Nanobody substitutions against a PepSY-like protein

The target is a beta-lactamase-inhibitor-like, PepSY-like domain-containing protein from Bacteroidota. The site spans several beta strands and their neighboring loops, mixing many acidic side chains with aromatic and aliphatic ones.

Target sequence: MKKISLIILLGVSTALTFSSFKTTIVKTSQHRRIEEVEYDTINFESTIVSGVKLGGPYGALLEKLGSPDSVRKEETPDAQNSDHFEIYLYGKDSFYVMDEIVSGFELKSTKFQLDNLGGLKVGDPIAKVKKMFPKSYKFRDIDEFNPSWITISVQFGSSDSFLEIYCENSKIKSITTVTDDEEEEE

The binder is a 126-residue nanobody, starting from this sequence: QVQLVETGGGLVQPGGSLRLSCTASGFTFSRYAMNWVRQAPGKGLEWLSGISAFLGDTYYADSVKGRFTISRDNAKNTLYLQMNSLQPDDTAVYFCAKHKYIGGSRPPGISRFTYWGQGTQVTVSS

In silico complex, binder last:
């Protein structure tokens, strides 16, 4: 099923979001041939940040990276939900821990690298990302207002989670895990 | 049901200040980057500012940098925009917008904002 936002994201997504939700949602699939988005995929549990495995126990943070600068708990936890979400801070970098499992990260310094992805890290040239992830690069998001801001999304398996590689001026500025938890509309 | 409600707009003289608020419900506010966008009469949407999930890193368009300050209070599910040194060109409807994704250090383009508020009118006029 085509995502409604895919097209009219078509440069027009901002304007279409404003001018008519129904027009944005319904008509995009029939106006122009739109290439379906297909990202490169990586395995979540094989993703390792300087020795810390995604999906592994949070103790690896302490063992491999040492004591965090601080640990921040989610400020407004859902009382009906047993999720325990914490953020382990290492300077400008952070790791997400959900129910004692390393569930994600935000890398903004040059301190850490993606071990199983050729040591990919902040500061690397976008050309390295293009070489490693040509499908994801093909569908890169170029910011409408600042064209030097480019985001390349690499999917974790077939999930709603992505490795988001954000670049400014052709260099990686951050590497972050993100999750799209919204259901698609029919 | 996701809801975003902007308040705090109004009429202000040039050089004046306003503080906008956006109260959120229906999602775990602290997990999403949030943004302010405006639309001047007869113009397209203009992204103004964003604030990241979790760490609260802030980003500004050049047109408002130094005059506007974005902030959030996750305990109150509220996003703020402090607007100083307002000029007639700042006259617009101001919207808050929620990112599509949990996480992220900055929003990837406006197309990734899945829910918007109703907007609040700001008019800068003598």
């Amino acid at each position: 099923m085509k995502k409604i936002s895919l097209i009219i994201l078509l440069g027009v997504s901002t304007a279409l979001t404003f001018s008519s939700f129904k027009t944005t949602i319904v008509k995009t699939s029939q106006h122009r041939r739109i290439e379906e988005v297909e990202y490169d995929t990586i395995n979540f549990e094989s993703t390792i940040v300087s020795g810390v495995k995604l999906g592994g126990p949070y103790g690896a943070l302490l063992e491999k990276l040492g004591s965090p600068d601080s640990v921040r708990k989610e400020e407004t936890p859902d009382a009906q939900n047993s999720d325990h979400f914490e953020i382990y801070l290492y300077g400008k970098d952070s790791f997400y821990v959900m129910d004692e499992i390393v569930s994600g990260f935000e890398l903004k310094s040059t301190k850490f690298q993606l071990d199983n992805l050729g040591g990919l890290k902040v500061g690397d040239p976008i050309a390295k990302v293009k070489k490693m992830f040509p499908k994801s690069y093909k569908f890169r998001d170029i910011d409408e207002f600042n064209p030097s801001w480019i985001t390349i999304s690499v999917q974790f398996g077939s999930s709603d989670s992505f490795l988001e590689i954000y670049c400014e001026n052709s260099k990686i500025k951050s590497i972050t895990t993100v999750t799209d938890d919204e259901e698609e509309e029919e | 049901q996701v809801q975003l409600v902007e308040t705090g707009g109004g009429l202000v003289q040039p050089g004046g200040s306003l503080r906008l608020s956006c109260t959120a419900s229906g999602f775990t506010f602290s997990r999403y980057a949030m943004n302010w966008v405006r639309q001047a009469p007869g113009k397209g949407l203009e992204w103004l500012s964003g604030i990241s999930a979790f760490l609260g890193d802030t980003y500004y368009a050049d047109s408002v940098k130094g005059r506007f300050t974005i902030s959030r209070d996750n305990a109150k599910n509220t996003l703020y925009l402090q607007m100083n040194s307002l000029q007639p060109d700042d006259t617009a409807v101001y919207f808050c917008a929620k990112h599509k994704y949990i996480g992220g250090s900055r929003p990837p383009g406006i197309s990734r904002f899945t829910y918007w508020g109703q907007g609040t009118q700001v008019t800068v006029s003598s």

All structures and outcomes here are computed predictions, with no experiment behind them. Numbering runs sequentially along each chain, without an antibody scheme. Each candidate is compared with the baseline, the best design so far. Substitutions are always in the binder, whose three binding loops are CDR1, CDR2 and CDR3.

In CDR3, Y101 rests against target V178, T179 and D180, and S105 against target E106. Is Y101→Q + S105→K expected to enhance or reduce affinity?

Result: It is expected to reduce it greatly. The candidate has no reliable modelled placement. Losing the aromatic ring or crowding the serine's space could each be responsible.

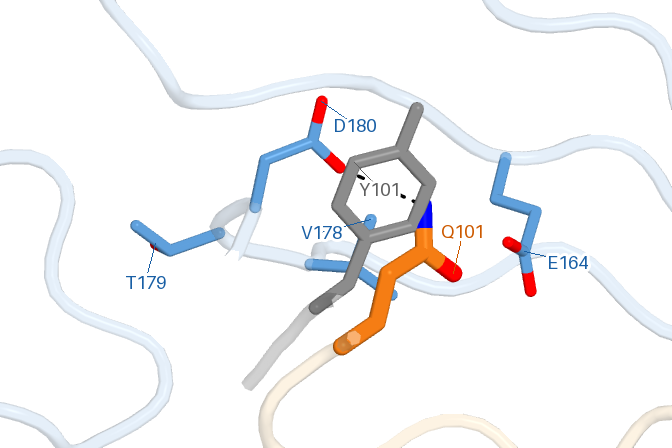
Y101→Q beside target V178, T179 and D180, with the old side chain gray, the new one orange and target residues blue. The close-ups each come from a single predicted structure, whose polar contacts are dashed; the description keeps to bonds found in a majority of the models.

S30 in CDR1 hydrogen-bonds to target E74, and L55 in CDR2 lies against target L89. Imagine a version differing only by S30→Y + L55→Y. How would its affinity compare?

Result: Predicted affinity is lower. The binding geometry is too uncertain to assign contacts, though either tyrosine may be too bulky.

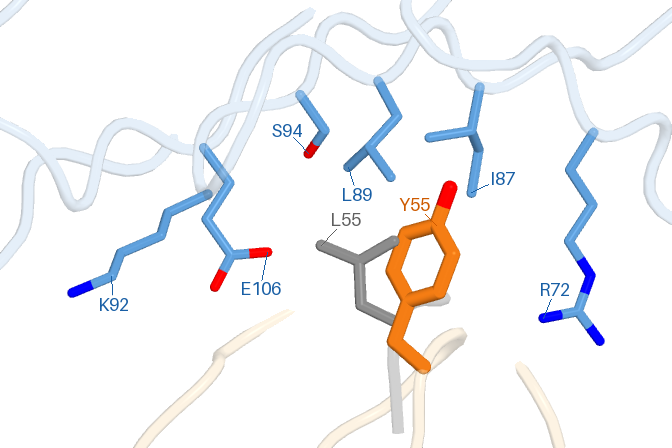
L55→Y near target I87, L89 and K92.

R31 in CDR1 leans on target E74 and forms a salt bridge with it. Does R31→S give tighter, looser or the same binding?

Result: Much tighter in the prediction, and this becomes the baseline. S31 sits against target P77, and the binder shifts: its T28 reaches target E75 and D78, and its I102 meets target P77. The small serine probably lets CDR1 settle along this target loop, outweighing the lost salt bridge.

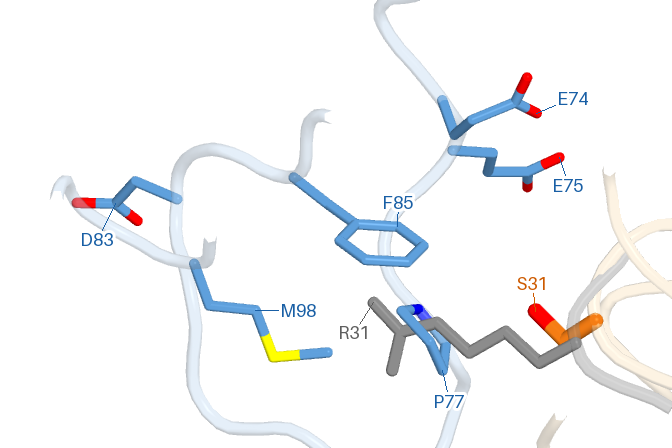
R31→S near target E74, E75 and P77.

Y59 in CDR2 grazes target K108, while P108 in CDR3 brushes target D141, D143 and T151. Can Y59→D + P108→N out-bind the baseline?

Result: No, it is predicted to fall short. D59 finds no stable partner, and N108 only skims target Y166. The binder shifts and its T28 loses target E75 and D78, suggesting that even peripheral residues help set its orientation.

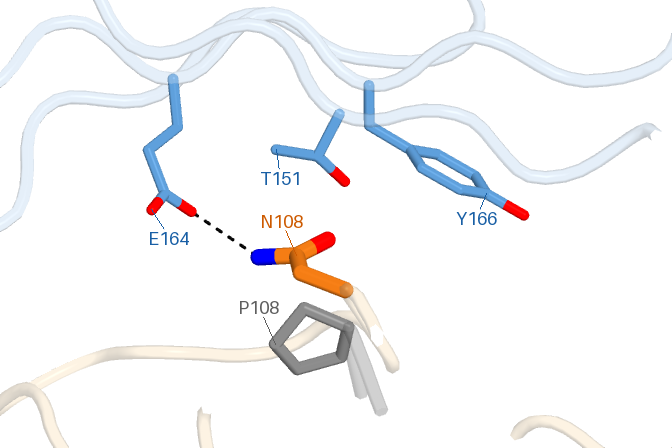
P108→N near target T151, E164 and Y166.

Binder Y101 still lies along target V178, T179 and D180. What does Y101→R do to affinity?

Result: Computed affinity decreases. The arginine forms salt bridges with target E164 and D180 and a hydrogen bond with target S153, but binder K100 loses its hold on that same D180. The loop may struggle to seat both basic residues.

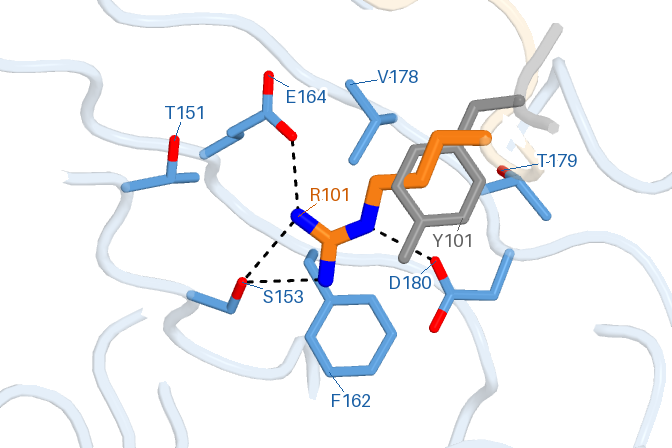
Y101→R near target S153, E164 and D180.

Binder Y101 covers target V178 to D180, and P108 lightly touches target D141, D143 and T151. Is Y101→R + P108→G expected to enhance or reduce affinity?

Result: It is expected to enhance it, and both substitutions join the baseline. R101 makes the same contacts as in the previous candidate, while G108 hardly touches target D143. Target D181 gains a salt bridge from binder K98 and a backbone hydrogen bond from binder K100. Only the glycine separates these two candidates, so its flexibility probably lets CDR3 accommodate the arginine.

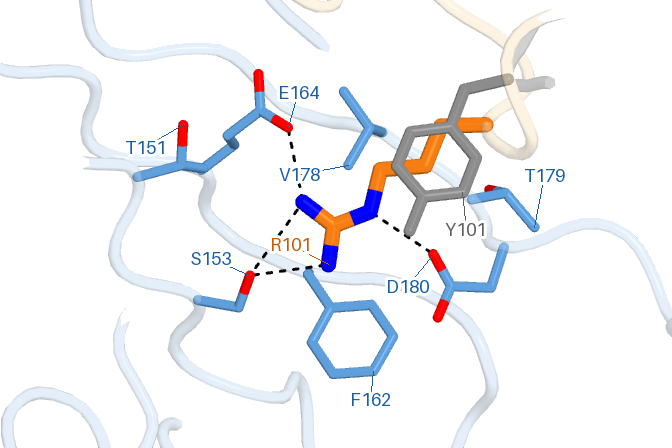
Y101→R, from the paired substitution, near target S153, E164 and D180.

Binder T28 now rests on target P77. R106 in CDR3 lies against target Y166 and makes a backbone hydrogen bond to target E164. How would a version with T28→S + R106→V compare?

Result: Predicted affinity is comparable, so the baseline stays. S28 only grazes target T76 and P77. V106 keeps both of the arginine's contacts, which apparently need no positive charge.

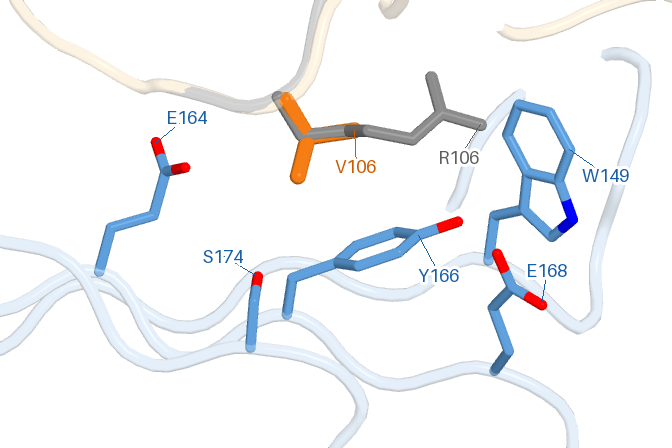
R106→V near target W149, E164 and Y166.

G109 in CDR3 makes a backbone hydrogen bond to target D143. What is the verdict on G109→F: tighter, looser or the same?

Result: Tighter, as modelled, and F109 is carried forward. The hydrogen bond survives, and the new residue nestles against target D141, I142, D143, W149, I150, T151 and Y166. Its ring likely fills a partly hydrophobic hollow that glycine leaves empty. Binder T28 and S31 also regain contact with target D78 and P77, respectively.

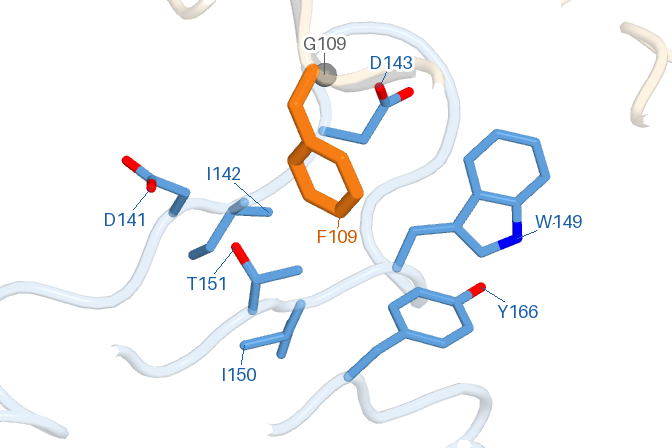
G109→F among target D143, W149, T151 and Y166.

Binder S105 now hydrogen-bonds to target E164. Can S105→V out-bind the baseline?

Result: No, its predicted binding is weaker. Valine touches target V178 but has no hydroxyl to offer the glutamate. The added nonpolar contact seems a poor trade for that hydrogen bond.

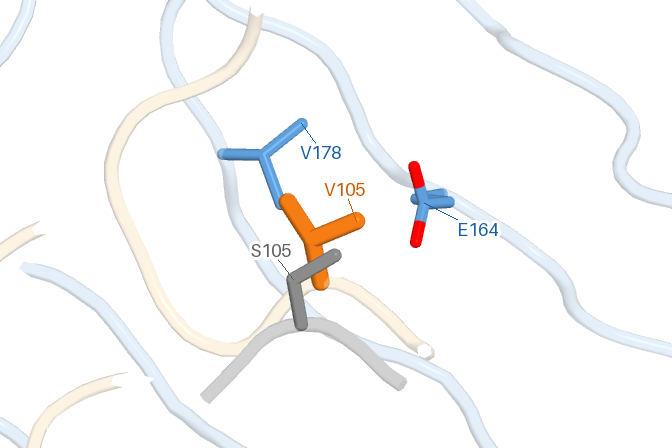
S105→V near target E164 and V178.

K100 in CDR3 lies against target D180, forms a salt bridge with it and pairs backbones with target D181. How does K100→H affect affinity?

Result: There is no discernible predicted effect, and K100 stays. Histidine keeps the packing and backbone pairing and hydrogen-bonds to target D180, apparently an adequate replacement for the salt bridge.

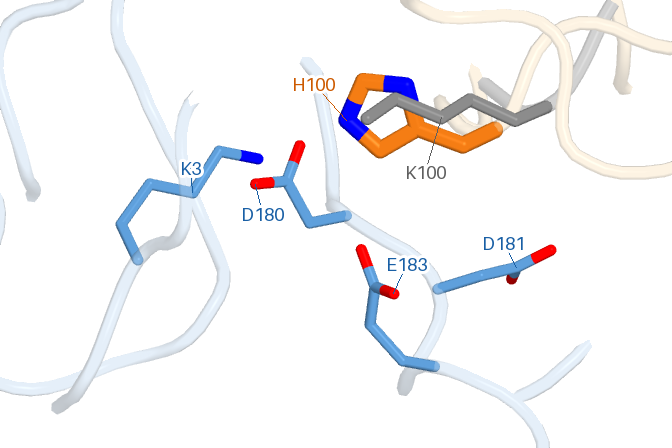
K100→H near target D180, D181 and E183.

Binder R101 forms salt bridges with target E164 and D180, hydrogen-bonds to target S153 and touches target V178. Is R101→P expected to enhance or reduce affinity?

Result: It is expected to reduce it. Proline keeps only the V178 contact, and binder K100 loses its salt bridge and backbone pairing. The rigid ring probably distorts this stretch as well as removing its polar side chain.

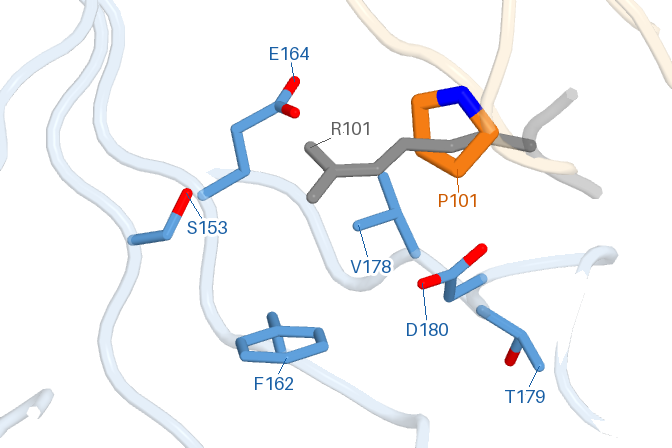
R101→P near target E164, V178 and D180.

Binder R101 reaches target S153, E164, V178 and D180, while R106 now touches target W149 and hydrogen-bonds to target E164 and Y166. How would a version with R101→V + R106→V compare?

Result: Modelled affinity is lower. V101 touches only target V178, while V106 retains the backbone bond to target E164 and packing against target Y166. Lost polar contacts are a plausible cause, though neither substitution is isolated here.

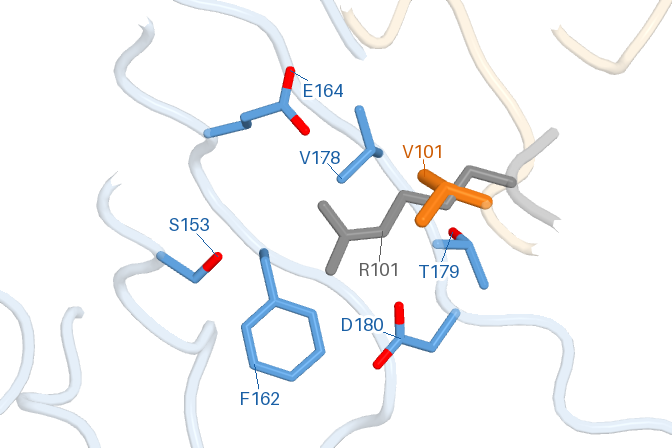
R101→V near target S153, V178 and D180.

The baseline retains R101, with its salt bridges to target E164 and D180. Does R101→S give tighter, looser or the same binding?

Result: About the same by prediction, so R101 remains. Serine touches target V178 and hydrogen-bonds to target D180. That polar link, which proline and valine side chains cannot supply, may explain why the salt bridges are dispensable.

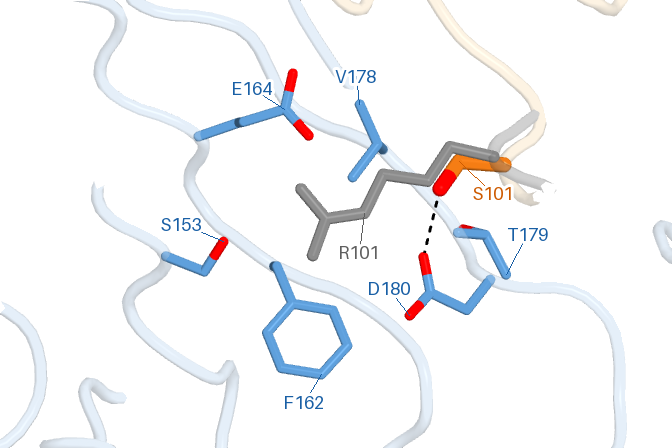
R101→S near target E164, V178 and D180.

G104 in CDR3 hydrogen-bonds through its backbone to target Y96. Can G104→H out-bind the baseline?

Result: No, it is predicted to fall far short. Histidine contacts and hydrogen-bonds to target E164, but the binder shifts, and its T28 and Y32 lose their bonds to target D78. There is probably too little room for a large side chain, or the loop needs a backbone shape that favors glycine.

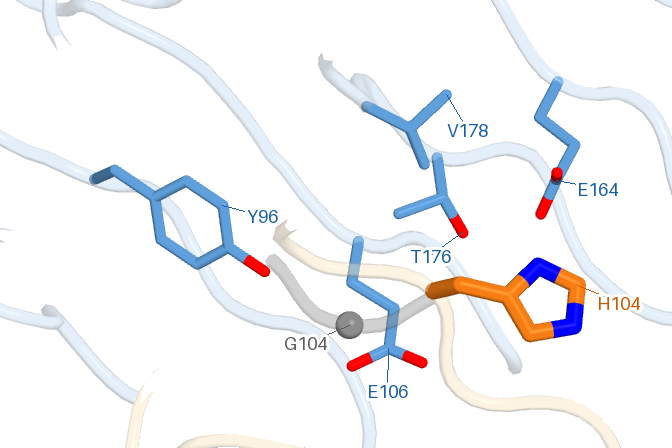
G104→H near target Y96, E106 and E164.

In CDR3, S111 has no lasting target contact, while R112 forms salt bridges with target D141 and E164 and hydrogen-bonds to target T151. What is the effect of S111→D + R112→G?

Result: Computed affinity is essentially unchanged, and neither is kept. D111 sits near the like charge of target E144, and G112 has no steady partner. The contacts do not explain this tolerance.

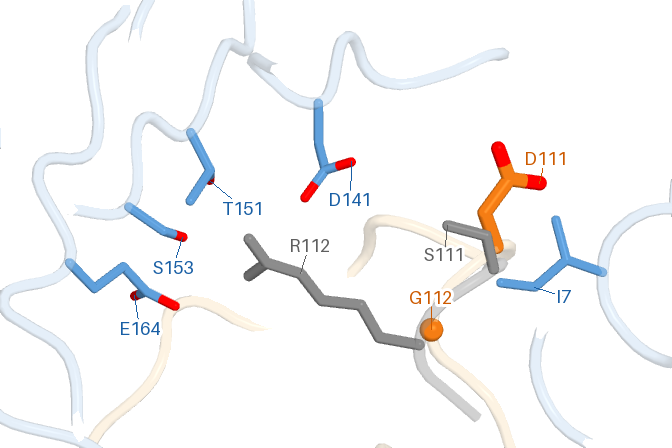
S111→D + R112→G near target D141, T151 and E164.

Binder K100 holds target D180 and D181, and binder R112 engages target D141, T151 and E164. Is K100→R + R112→Q expected to enhance or reduce affinity?

Result: It is expected to do neither, leaving the baseline in place. R100 preserves the salt bridge and backbone pairing, and Q112 hydrogen-bonds to target D141. Again, the charge at binder position 112 appears optional.

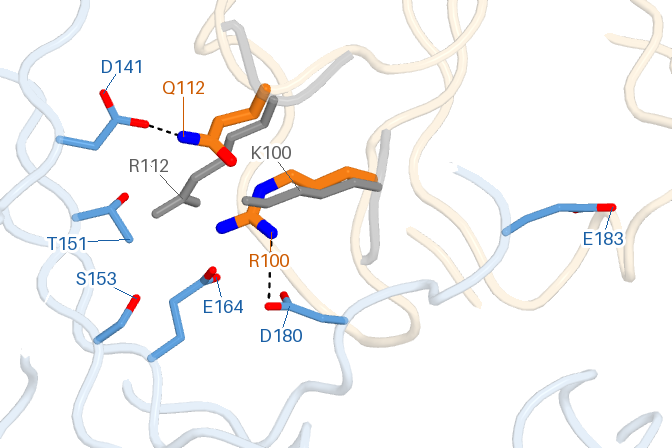
K100→R + R112→Q near target D141, E164 and D180.

Binder K100 pairs its charge with target D180 and its backbone with target D181. Imagine K100→R alone. How would affinity compare?

Result: Predicted affinity is roughly unchanged, and lysine stays. Arginine makes both interactions, so the two basic residues seem interchangeable here.

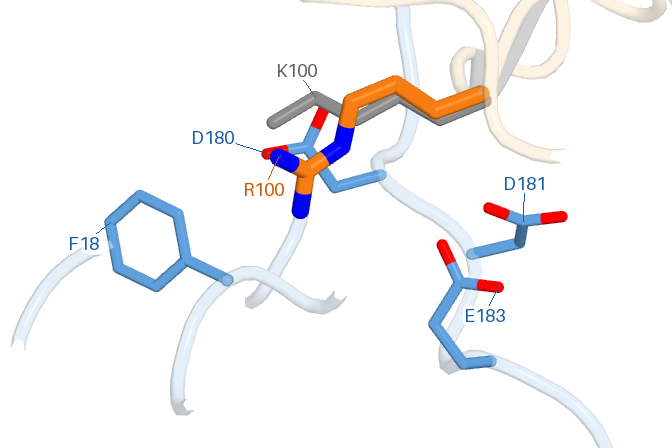
K100→R near target D180, D181 and E183.

L55 in CDR2 makes a hydrophobic contact with target L89. Is binding with L55→K tighter, looser or the same?

Result: Looser in the prediction. Lysine still touches target L89 and adds a hydrogen bond to the backbone of target K92, but binder T28 and Y32 lose their bonds to target D78. Binder D57 also ends up near the like charge of target E106. Leucine's compact, nonpolar shape probably suits this spot better.

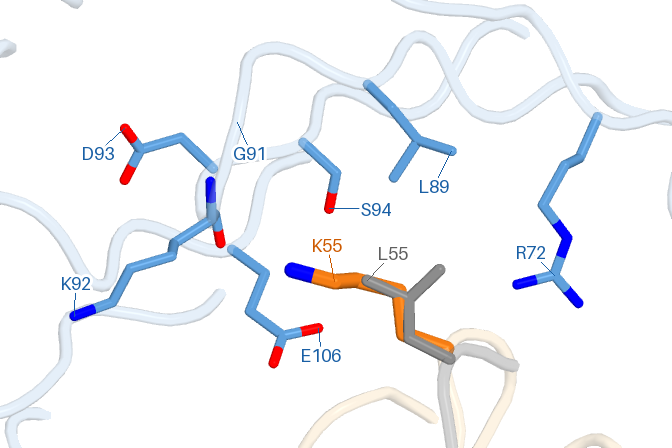
L55→K near target L89, K92 and E106.

The best design overall carries R31→S + Y101→R + P108→G + G109→F. Its predicted binding is far better than the start's, and its interface is modelled with confidence.

Final sequence: QVQLVETGGGLVQPGGSLRLSCTASGFTFSSYAMNWVRQAPGKGLEWLSGISAFLGDTYYADSVKGRFTISRDNAKNTLYLQMNSLQPDDTAVYFCAKHKRIGGSRPGFISRFTYWGQGTQVTVSS

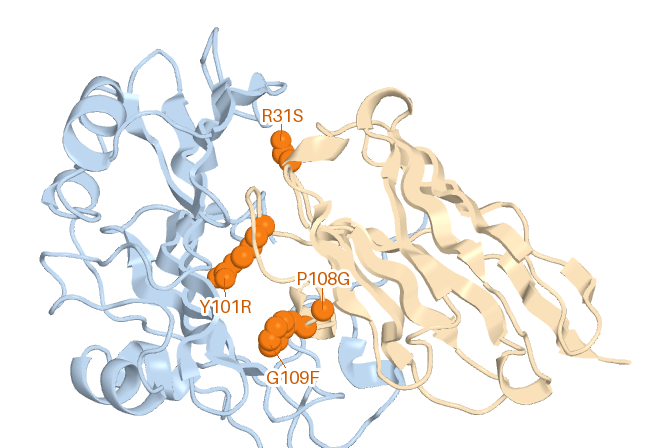
The final complex, with the target pale blue, the binder pale orange and the side chains that differ from the start as orange spheres.

The predictions favor a binder whose CDR3 carries most of the interface. They prefer an aromatic ring at 109 against target W149, T151 and Y166, glycine at 104, and a small hydrogen-bonding residue at 105 facing target E164. Binder positions 100 and 102 pair backbones with target D181 and T179. Side chains able to bond with target D180 suit 100 (lysine, arginine or histidine) and 101 (arginine or serine, with glycine at 108). Positive charge at 106 and 112 appears optional, although both are changed only in paired substitutions.

Outside CDR3, the predictions favor a small residue at binder position 31, with T28 and Y32 reaching target D78, and leucine at 55 against target L89. Binder F54, never varied, covers target F85, I87 and Y96. They disfavor arginine at 31, lysine at 55, proline at 101, bulk at 104 and a nonpolar replacement at 105. Acidic as this site is, a new salt bridge seems to help only when the surrounding loops can stay seated.